Q: The target is a SpoVT-AbrB domain-containing protein from a marine sediment metagenome: MRPQDPDDLNKIATGALRSMELSGYDYPIRKLRRSGDVCCVTLPLQVRGFLELRGGDWLTFGSTRWSGVVAFVKVTADQYECIAADGRKDFRKLARKVQGKKGGVRVSVPPAIREILSAKVGDFLMFGLGPRASMITIAAIKGGGDSAGSRRTG

The starting binder is a nanobody, numbered sequentially along its chain: QVQLVESGGGLVQAGGSLRLSCAASGSITGILLMGWYRQAPGKQRELVATILILDLISYADSVKGRFTISRDNAKNTVYLQMNSLKPEDTAVYYCRHYVSVGSGSVDYWGQGTQVTVSS

Folding the sequences together gives this model.
Amino acid sequence: MRPQDPDDLNKIATGALRSMELSGYDYPIRKLRRSGDVCCVTLPLQVRGFLELRGGDWLTFGSTRWSGVVAFVKVTADQYECIAADGRKDFRKLARKVQGKKGGVRVSVPPAIREILSAKVGDFLMFGLGPRASMITIAAIKGGGDSAGSRRTG
Amino acid sequence: QVQLVESGGGLVQAGGSLRLSCAASGSITGILLMGWYRQAPGKQRELVATILILDLISYADSVKGRFTISRDNAKNTVYLQMNSLKPEDTAVYYCRHYVSVGSGSVDYWGQGTQVTVSS
């Protein structure tokens, strides 16, 4: 059953994150956070395992036929270079190198993708398995912000 | 073990239209990029139109608005509809599939089909 009320969705996402902290289970929901001039999200363990992510890998993002749902797939560093060799800015704008840090693996989310998601800092991204092999879907769940944007972000 | 076969090229007057087809023999999974490139005499091969993974479509600036790339997944075929053709479009057109296979990648190219646009 999918919640329909934005406030209910935000409470579920917040509760899922708190439950992960308390129980150690890795739920596929992550908060979108500011990192300098970009917005980043940590990849759930299930997503990293499903994609078999390695150092130097990239994620390339794209829209889906479902409103508000985007997808991404992994490309290796060699595959990224081969595709990017055509000099196409469109691909480069939608591809992001994963960053390994203590505490996890994260990726910035391209501005065009955040527009499709209607996602901003403080919102949550819910990860799912796509219909194709090695495809991950994401959808945004609104964070618990005040009306008219009174909540400070960043 | 995949072979790409282009068809639909030929001679056409300026302002005319052609539709190129590229059929893949065999089953292909893991396609990262598919599309069309062209090479005119004395020039380097250049991108014309591609469909990347997640259906990101890209066109060369010189063909935007005139050419349309599409695919038919049931027939394992990619198309290039070329409208408002100009003499500058004269080239050999090649179909490409760049495919992830196991831990590596394979780059398949068709044999090419000649497109000649007369003034």
């Amino acid at each position: 059953m999918r919640p329909q009320d934005p406030d209910d969705l935000n409470k579920i996402a917040t509760g899922a994150l708190r439950s992960m902290e308390l129980s150690g289970y890795d739920y596929p929901i992550r908060k979108l956070r500011r990192s300098g001039d970009v917005c980043c999200v940590t990849l759930p363990l299930q997503v990293r395992g499903f994609l078999e992510l390695r150092g130097g890998d990239w994620l390339t993002f794209g829209s889906t036929r479902w409103s508000g749902v985007v997808a991404f797939v992994k490309v290796t560093a060699d595959q990224y270079e081969c595709i990017a060799a055509d000099g196409r800015k469109d691909f480069r704008k939608l591809a992001r190198k994963v960053q390994g840090k203590k505490g996890g693996v994260r990726v910035s989310v391209p501005p065009a993708i955040r527009e499709i998601l209607s996602a901003k800092v403080g919102d949550f991204l819910m990860f799912g398995l796509g219909p194709r092999a090695s495809m991950i879907t994401i959808a945004a769940i609104k964070g618990g912000g005040d009306s008219a944007g009174s909540r400070r972000t960043g | 073990q995949v072979q790409l076969v282009e068809s639909g090229g030929g001679l056409v007057q300026a302002g005319g239209s052609l539709r190129l087809s590229c059929a893949a023999s065999g089953s292909i999974t893991g396609i990262l990029l598919m599309g069309w490139y062209r090479q005119a005499p004395g020039k380097q091969r250049e991108l014309v139109a591609t469909i990347l993974i997640l259906d990101l479509i890209s066109y060369a600036d010189s063909v935007k608005g005139r050419f349309t790339i599409s695919r038919d997944n049931a027939k394992n075929t990619v198309y290039l509809q070329m409208n408002s053709l100009k003499p500058e479009d004269t080239a050999v057109y090649y179909c490409r599939h760049y495919v992830s296979v196991g831990s590596g990648s394979v780059d398949y190219w068709g044999q090419g089909t000649q497109v000649t646009v007369s003034s």

A: The structures are models, so every effect on binding is computed rather than measured.

Q: How would binding shift if the binder took on Leu54 to Phe in CDR2 and Ser103 to Arg in CDR3?

A: It is predicted to strengthen, and both edits carry forward. Phe54 covers nearly the same largely hydrophobic patch as leucine: the target's Phe61, Gly62, Ala71, Phe72 and Met135. Ser103 has no steady partner, whereas arginine forms a salt bridge with the target's Asp57 and a hydrogen bond to its Glu52 backbone, despite the positive Arg54 and Lys74 nearby. Neither edit can take sole credit.

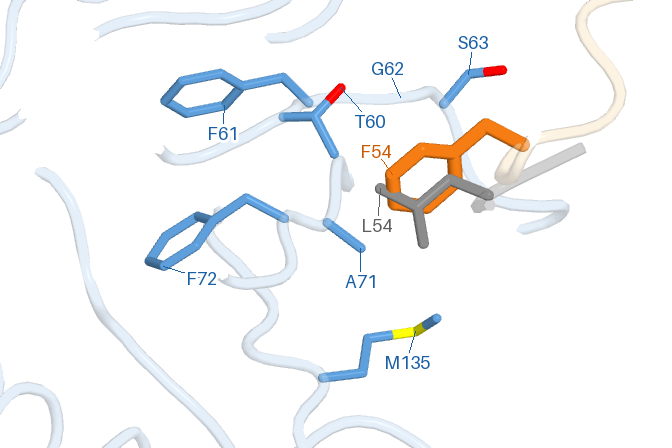
Leu54 to Phe beside the target's Phe61, Ala71, Phe72 and Met135, with the old side chain gray, the new one orange and target residues blue. Here and below, any dashes link polar atoms that lie close in one sampled model; the text counts only contacts that most of the models share.

Q: With Arg103 to Met, is binding tightened or loosened?

A: Greatly loosened, by the look of the model. Methionine still rests against the target's Arg54 but loses the salt bridge and hydrogen bond, suggesting that length alone is not enough.

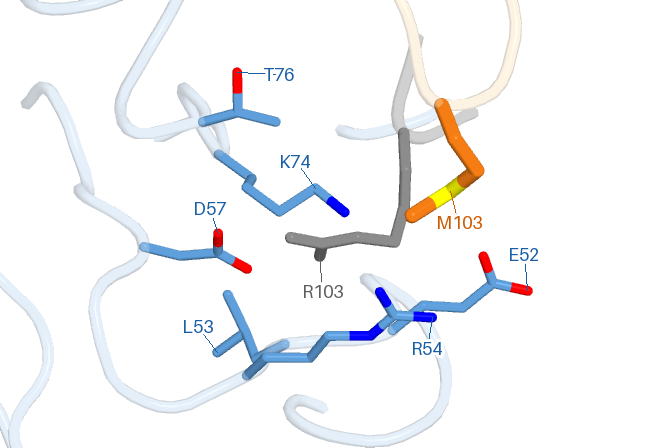
Arg103 to Met near the target's Glu52, Arg54 and Asp57.

Q: Does Arg103 to Asp hurt binding?

A: Yes, it is predicted to hurt. Aspartate might seem suited to the target's Arg54 and Lys74, but it finds no lasting contact. It is probably too short, and its charge opposes pairing with the target's Asp57. Arginine stays.

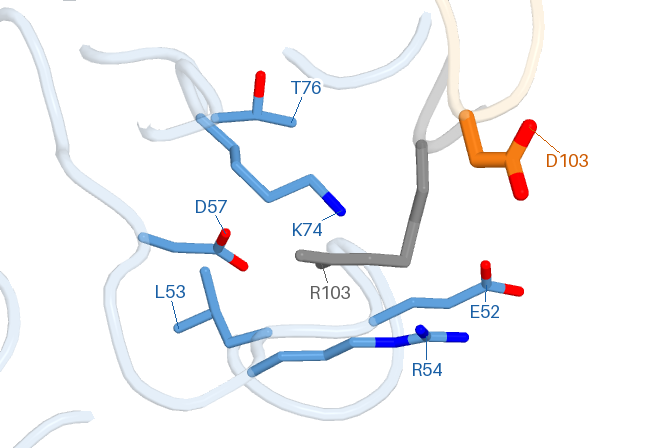
Arg103 to Asp near the target's Arg54, Asp57 and Lys74.

Q: True or false: the Tyr98 to Ser mutant, in CDR3, would outbind the best design so far.

A: False, it is expected to fall far short. Tyrosine lies against Gln79, Cys82 and Ile83 on a target helix. With serine, no reliable binding arrangement emerges, perhaps because so small a side chain leaves that surface uncovered.

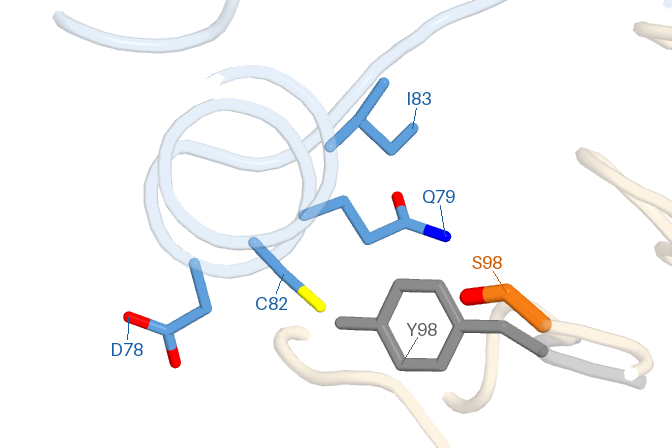
Tyr98 to Ser beside the target's Gln79, Cys82 and Ile83.

Q: What would Ser100 to Tyr with Ser105 to Arg, both in CDR3, do to binding?

A: It would likely weaken sharply. Both serines hydrogen-bond to the target's Gln79, and the mutant cannot be placed with confidence. Larger residues may crowd this spot, though either edit could be responsible.

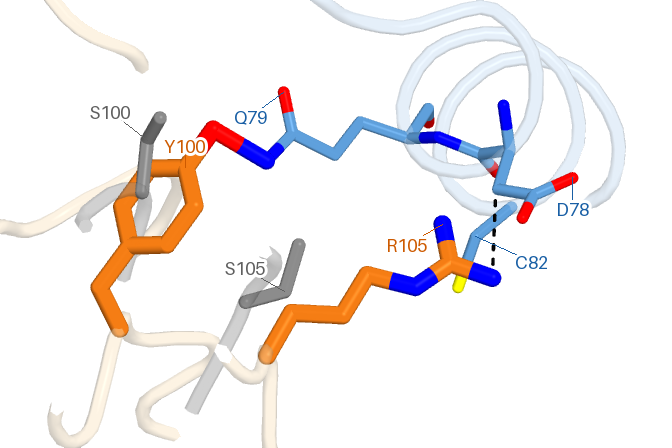
Ser100 to Tyr and Ser105 to Arg around the target's Asp78, Gln79 and Cys82.

Q: Do Leu52 to Ile, in CDR2, and Tyr98 to Leu tighten or loosen binding?

A: Seemingly neither, in the prediction, so they are not kept. Like leucine, Ile52 meets the target's Ile83, Arg88 and Phe91. Leu98 gives up the target's Gln79 but still covers Cys82 and Ile83, which may be what matters most.

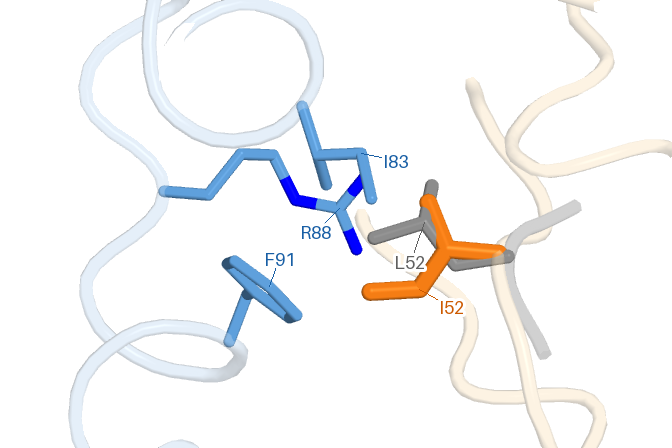
Leu52 to Ile beside the target's Ile83, Arg88 and Phe91.

Q: Does Gly104 to Phe, in CDR3, harm binding?

A: Yes, the predicted harm is large. Glycine's backbone hydrogen-bonds to the target's Gln79, while the mutant has no dependable modelled position. The loop may need a backbone shape that glycine adopts more easily.

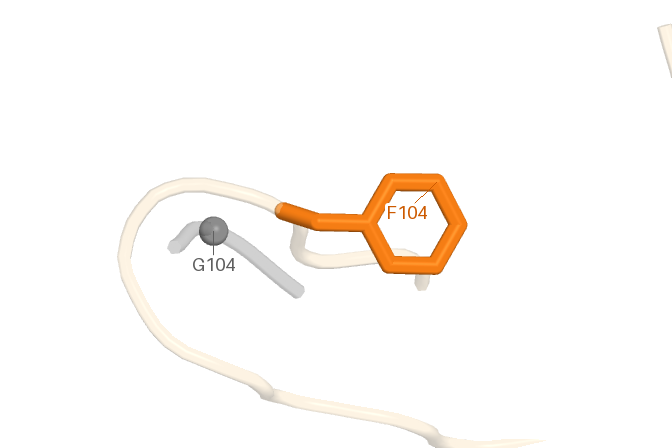
Gly104 to Phe laid onto the earlier design's pose, with no target residue close enough to draw.

Q: True or false: Phe54 to Tyr would improve binding.

A: False, it is predicted to bind far less well. Phenylalanine sits on the target strands bearing Phe61 and Phe72, but tyrosine yields no convincing complex. Its added hydroxyl plausibly lacks room or a polar partner there.

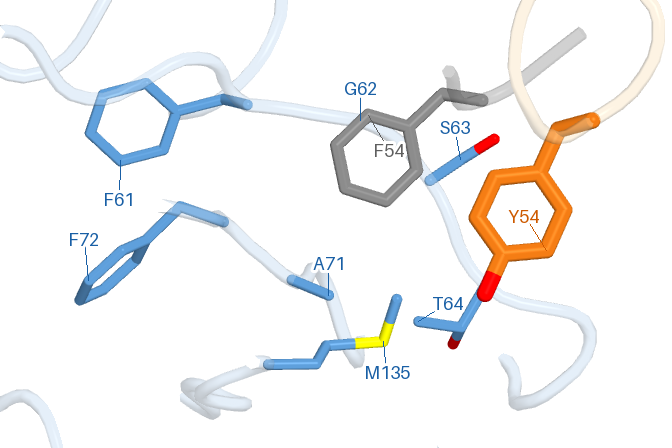
Phe54 to Tyr laid onto the earlier design's pose, near the target's Phe61, Ser63, Ala71 and Phe72.

Q: How would binding respond to Leu52 to Asp?

A: It would probably strengthen, making this the best design so far. Leucine's packing on the target's Ile83, Arg88 and Phe91 gives way to a salt bridge with Arg88. The binder's Ile53 also shifts from the target's Val73 to Arg132 and Met135, so charge pairing may be only part of the gain.

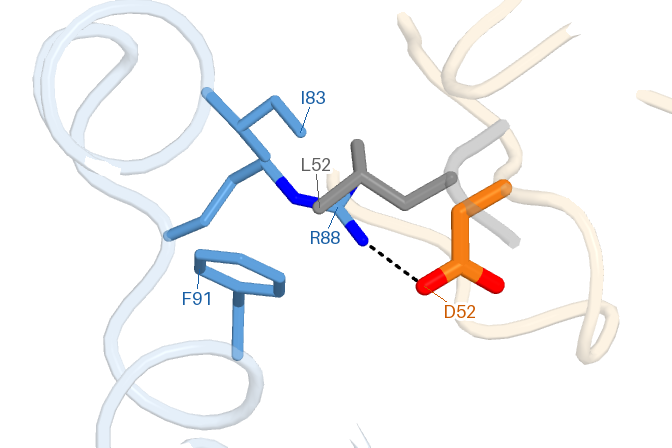
Leu52 to Asp beside the target's Ile83, Arg88 and Phe91.

Q: With Tyr98 to Leu alone, is binding tighter or looser?

A: About the same, as modelled, and tyrosine stays. Leucine again loses the target's Gln79 and holds Cys82 and Ile83, suggesting that hydrophobic bulk matters more here than an aromatic ring.

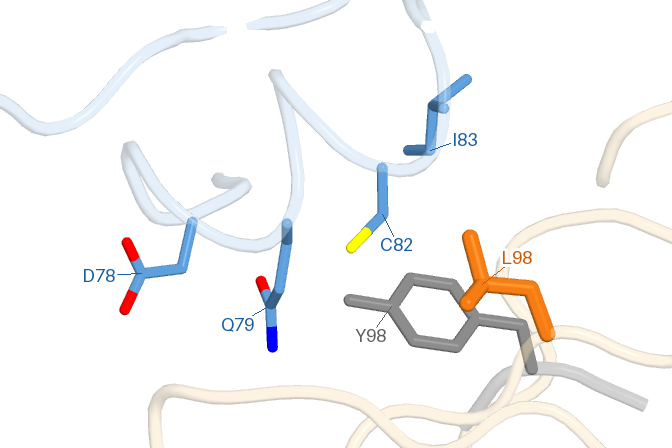
Tyr98 to Leu beside the target's Gln79, Cys82 and Ile83.

Q: Does Leu33 to Arg, in CDR1, together with Tyr98 to Ser hurt binding?

A: Yes, severely, in the prediction. Leu33 touches the target's Arg88, where another arginine could be repelled, and Tyr98 covers the helix. The mutant's placement is uncertain, but Ser98 has that effect alone, so Arg33 cannot be judged.

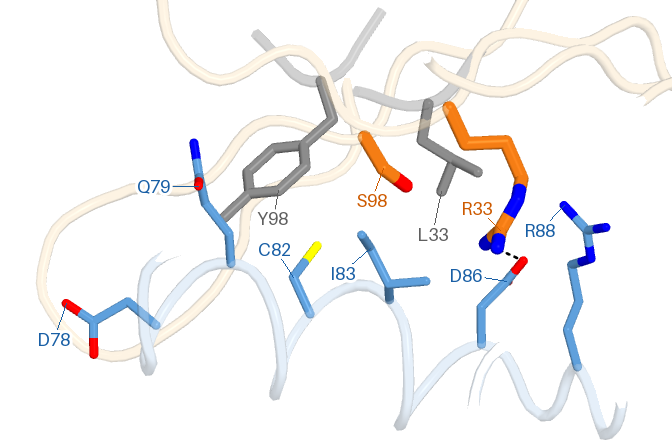
Leu33 to Arg and Tyr98 to Ser near the target's Cys82, Ile83, Asp86 and Arg88.

Q: True or false: Leu56 to Phe, in CDR2, with Arg103 to Phe would beat the best design so far.

A: False, binding is expected to be much weaker. Leu56 nestles against the target's Asp90, Phe91 and Leu94, and Arg103 pairs with its Asp57. The mutant gives no trustworthy arrangement. Losing arginine's polar bonds is a plausible cause, though Phe56 may contribute.

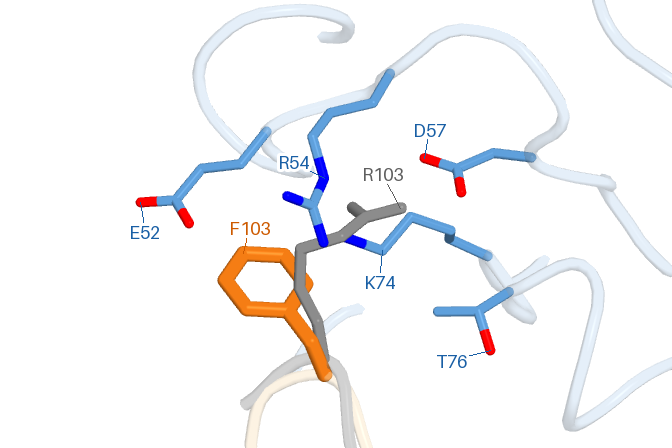
Arg103 to Phe near the target's Glu52, Arg54 and Asp57.

Q: How would binding change with Thr50 to Val in CDR2?

A: It would likely weaken. Threonine hydrogen-bonds to the target's Arg88, whereas the similarly sized valine merely leans on it, which points to the hydroxyl as the useful part.

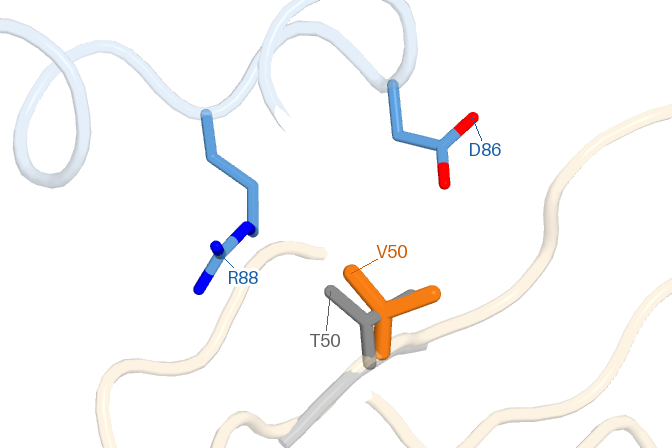
Thr50 to Val beside the target's Asp86 and Arg88.

Q: With Ser58 to Asn, in CDR2, is binding tightened or loosened?

A: Tightened, according to the model, and the edit is kept. Serine only grazes the target's Gly87 and Arg88. The longer asparagine packs against both and hydrogen-bonds to the target backbone at Asp86 and Gly87. The binder's Thr50 switches from Arg88 to the Asp86 backbone, and its Asp52 loses the salt bridge, so the new bonds apparently outweigh the old.

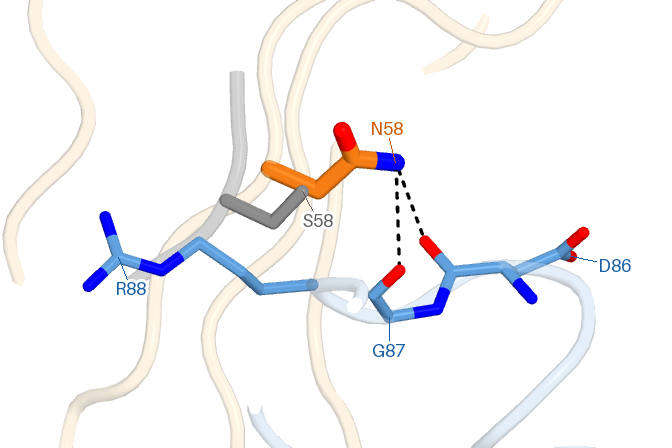
Ser58 to Asn beside the target's Asp86, Gly87 and Arg88.

Q: Does Ser105 to Tyr hurt binding?

A: Yes, a large loss is predicted. Serine's hydrogen bond to the target's Gln79 becomes a glancing contact, and the binder's Tyr98 and Ser100 lose Gln79 too. The ring probably disturbs the loop's fit.

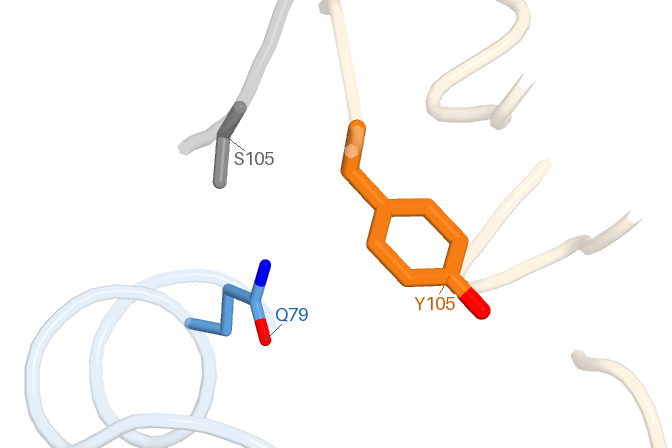
Ser105 to Tyr beside the target's Gln79.

Q: True or false: the Ser105 to Asn mutant would outperform the best design so far.

A: False, its computed binding is far poorer. Asparagine keeps the hydrogen bond to the target's Gln79, so local contacts do not explain the drop. Elsewhere, the binder's Thr50 and Asn58 lose their bonds to the Asp86 and Gly87 backbone respectively, hinting that even a little extra bulk shifts the binder.

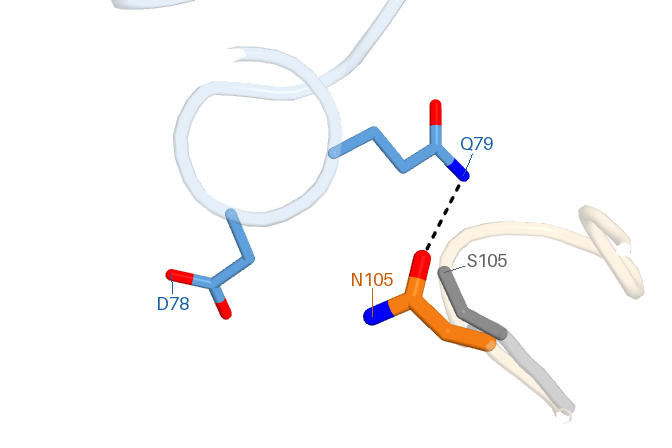
Ser105 to Asn beside the target's Asp78 and Gln79.

Q: Which design comes out best overall?

A: The one carrying Leu52 to Asp, Leu54 to Phe, Ser58 to Asn and Ser103 to Arg. It has a confidently modelled interface and is predicted to bind far better than the start.

Its sequence is: QVQLVESGGGLVQAGGSLRLSCAASGSITGILLMGWYRQAPGKQRELVATIDIFDLINYADSVKGRFTISRDNAKNTVYLQMNSLKPEDTAVYYCRHYVSVGRGSVDYWGQGTQVTVSS

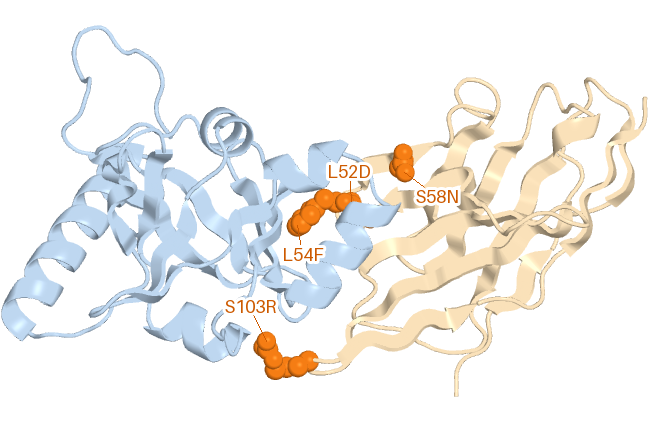
The whole final complex, with the target pale blue, the binder pale orange and the side chains that differ from the start as orange spheres.

Q: What does this target want from a binder?

A: The predictions favor Phe54 on the target's hydrophobic strand patch, and a sizeable hydrophobic residue at binder position 98, tyrosine or leucine, over the target's Cys82 and Ile83. Around the target's Gln79, they favor small residues that hydrogen-bond: the binder's Ser100, Gly104 and Ser105. Arg103 supplies the reach and charge to pair with the target's Asp57.

The target's Asp86 to Arg88 stretch suits polar partners. The binder's Thr50 and Asn58 bond to its backbone, while Tyr37 and Arg96, never varied, engage Asp86. Asp52 is favored over leucine, though its salt bridge is absent from the final model.

The predictions argue against tyrosine at binder position 54, serine at 98, valine at 50, nonpolar or acidic replacements for Arg103, and added bulk at 104 or 105.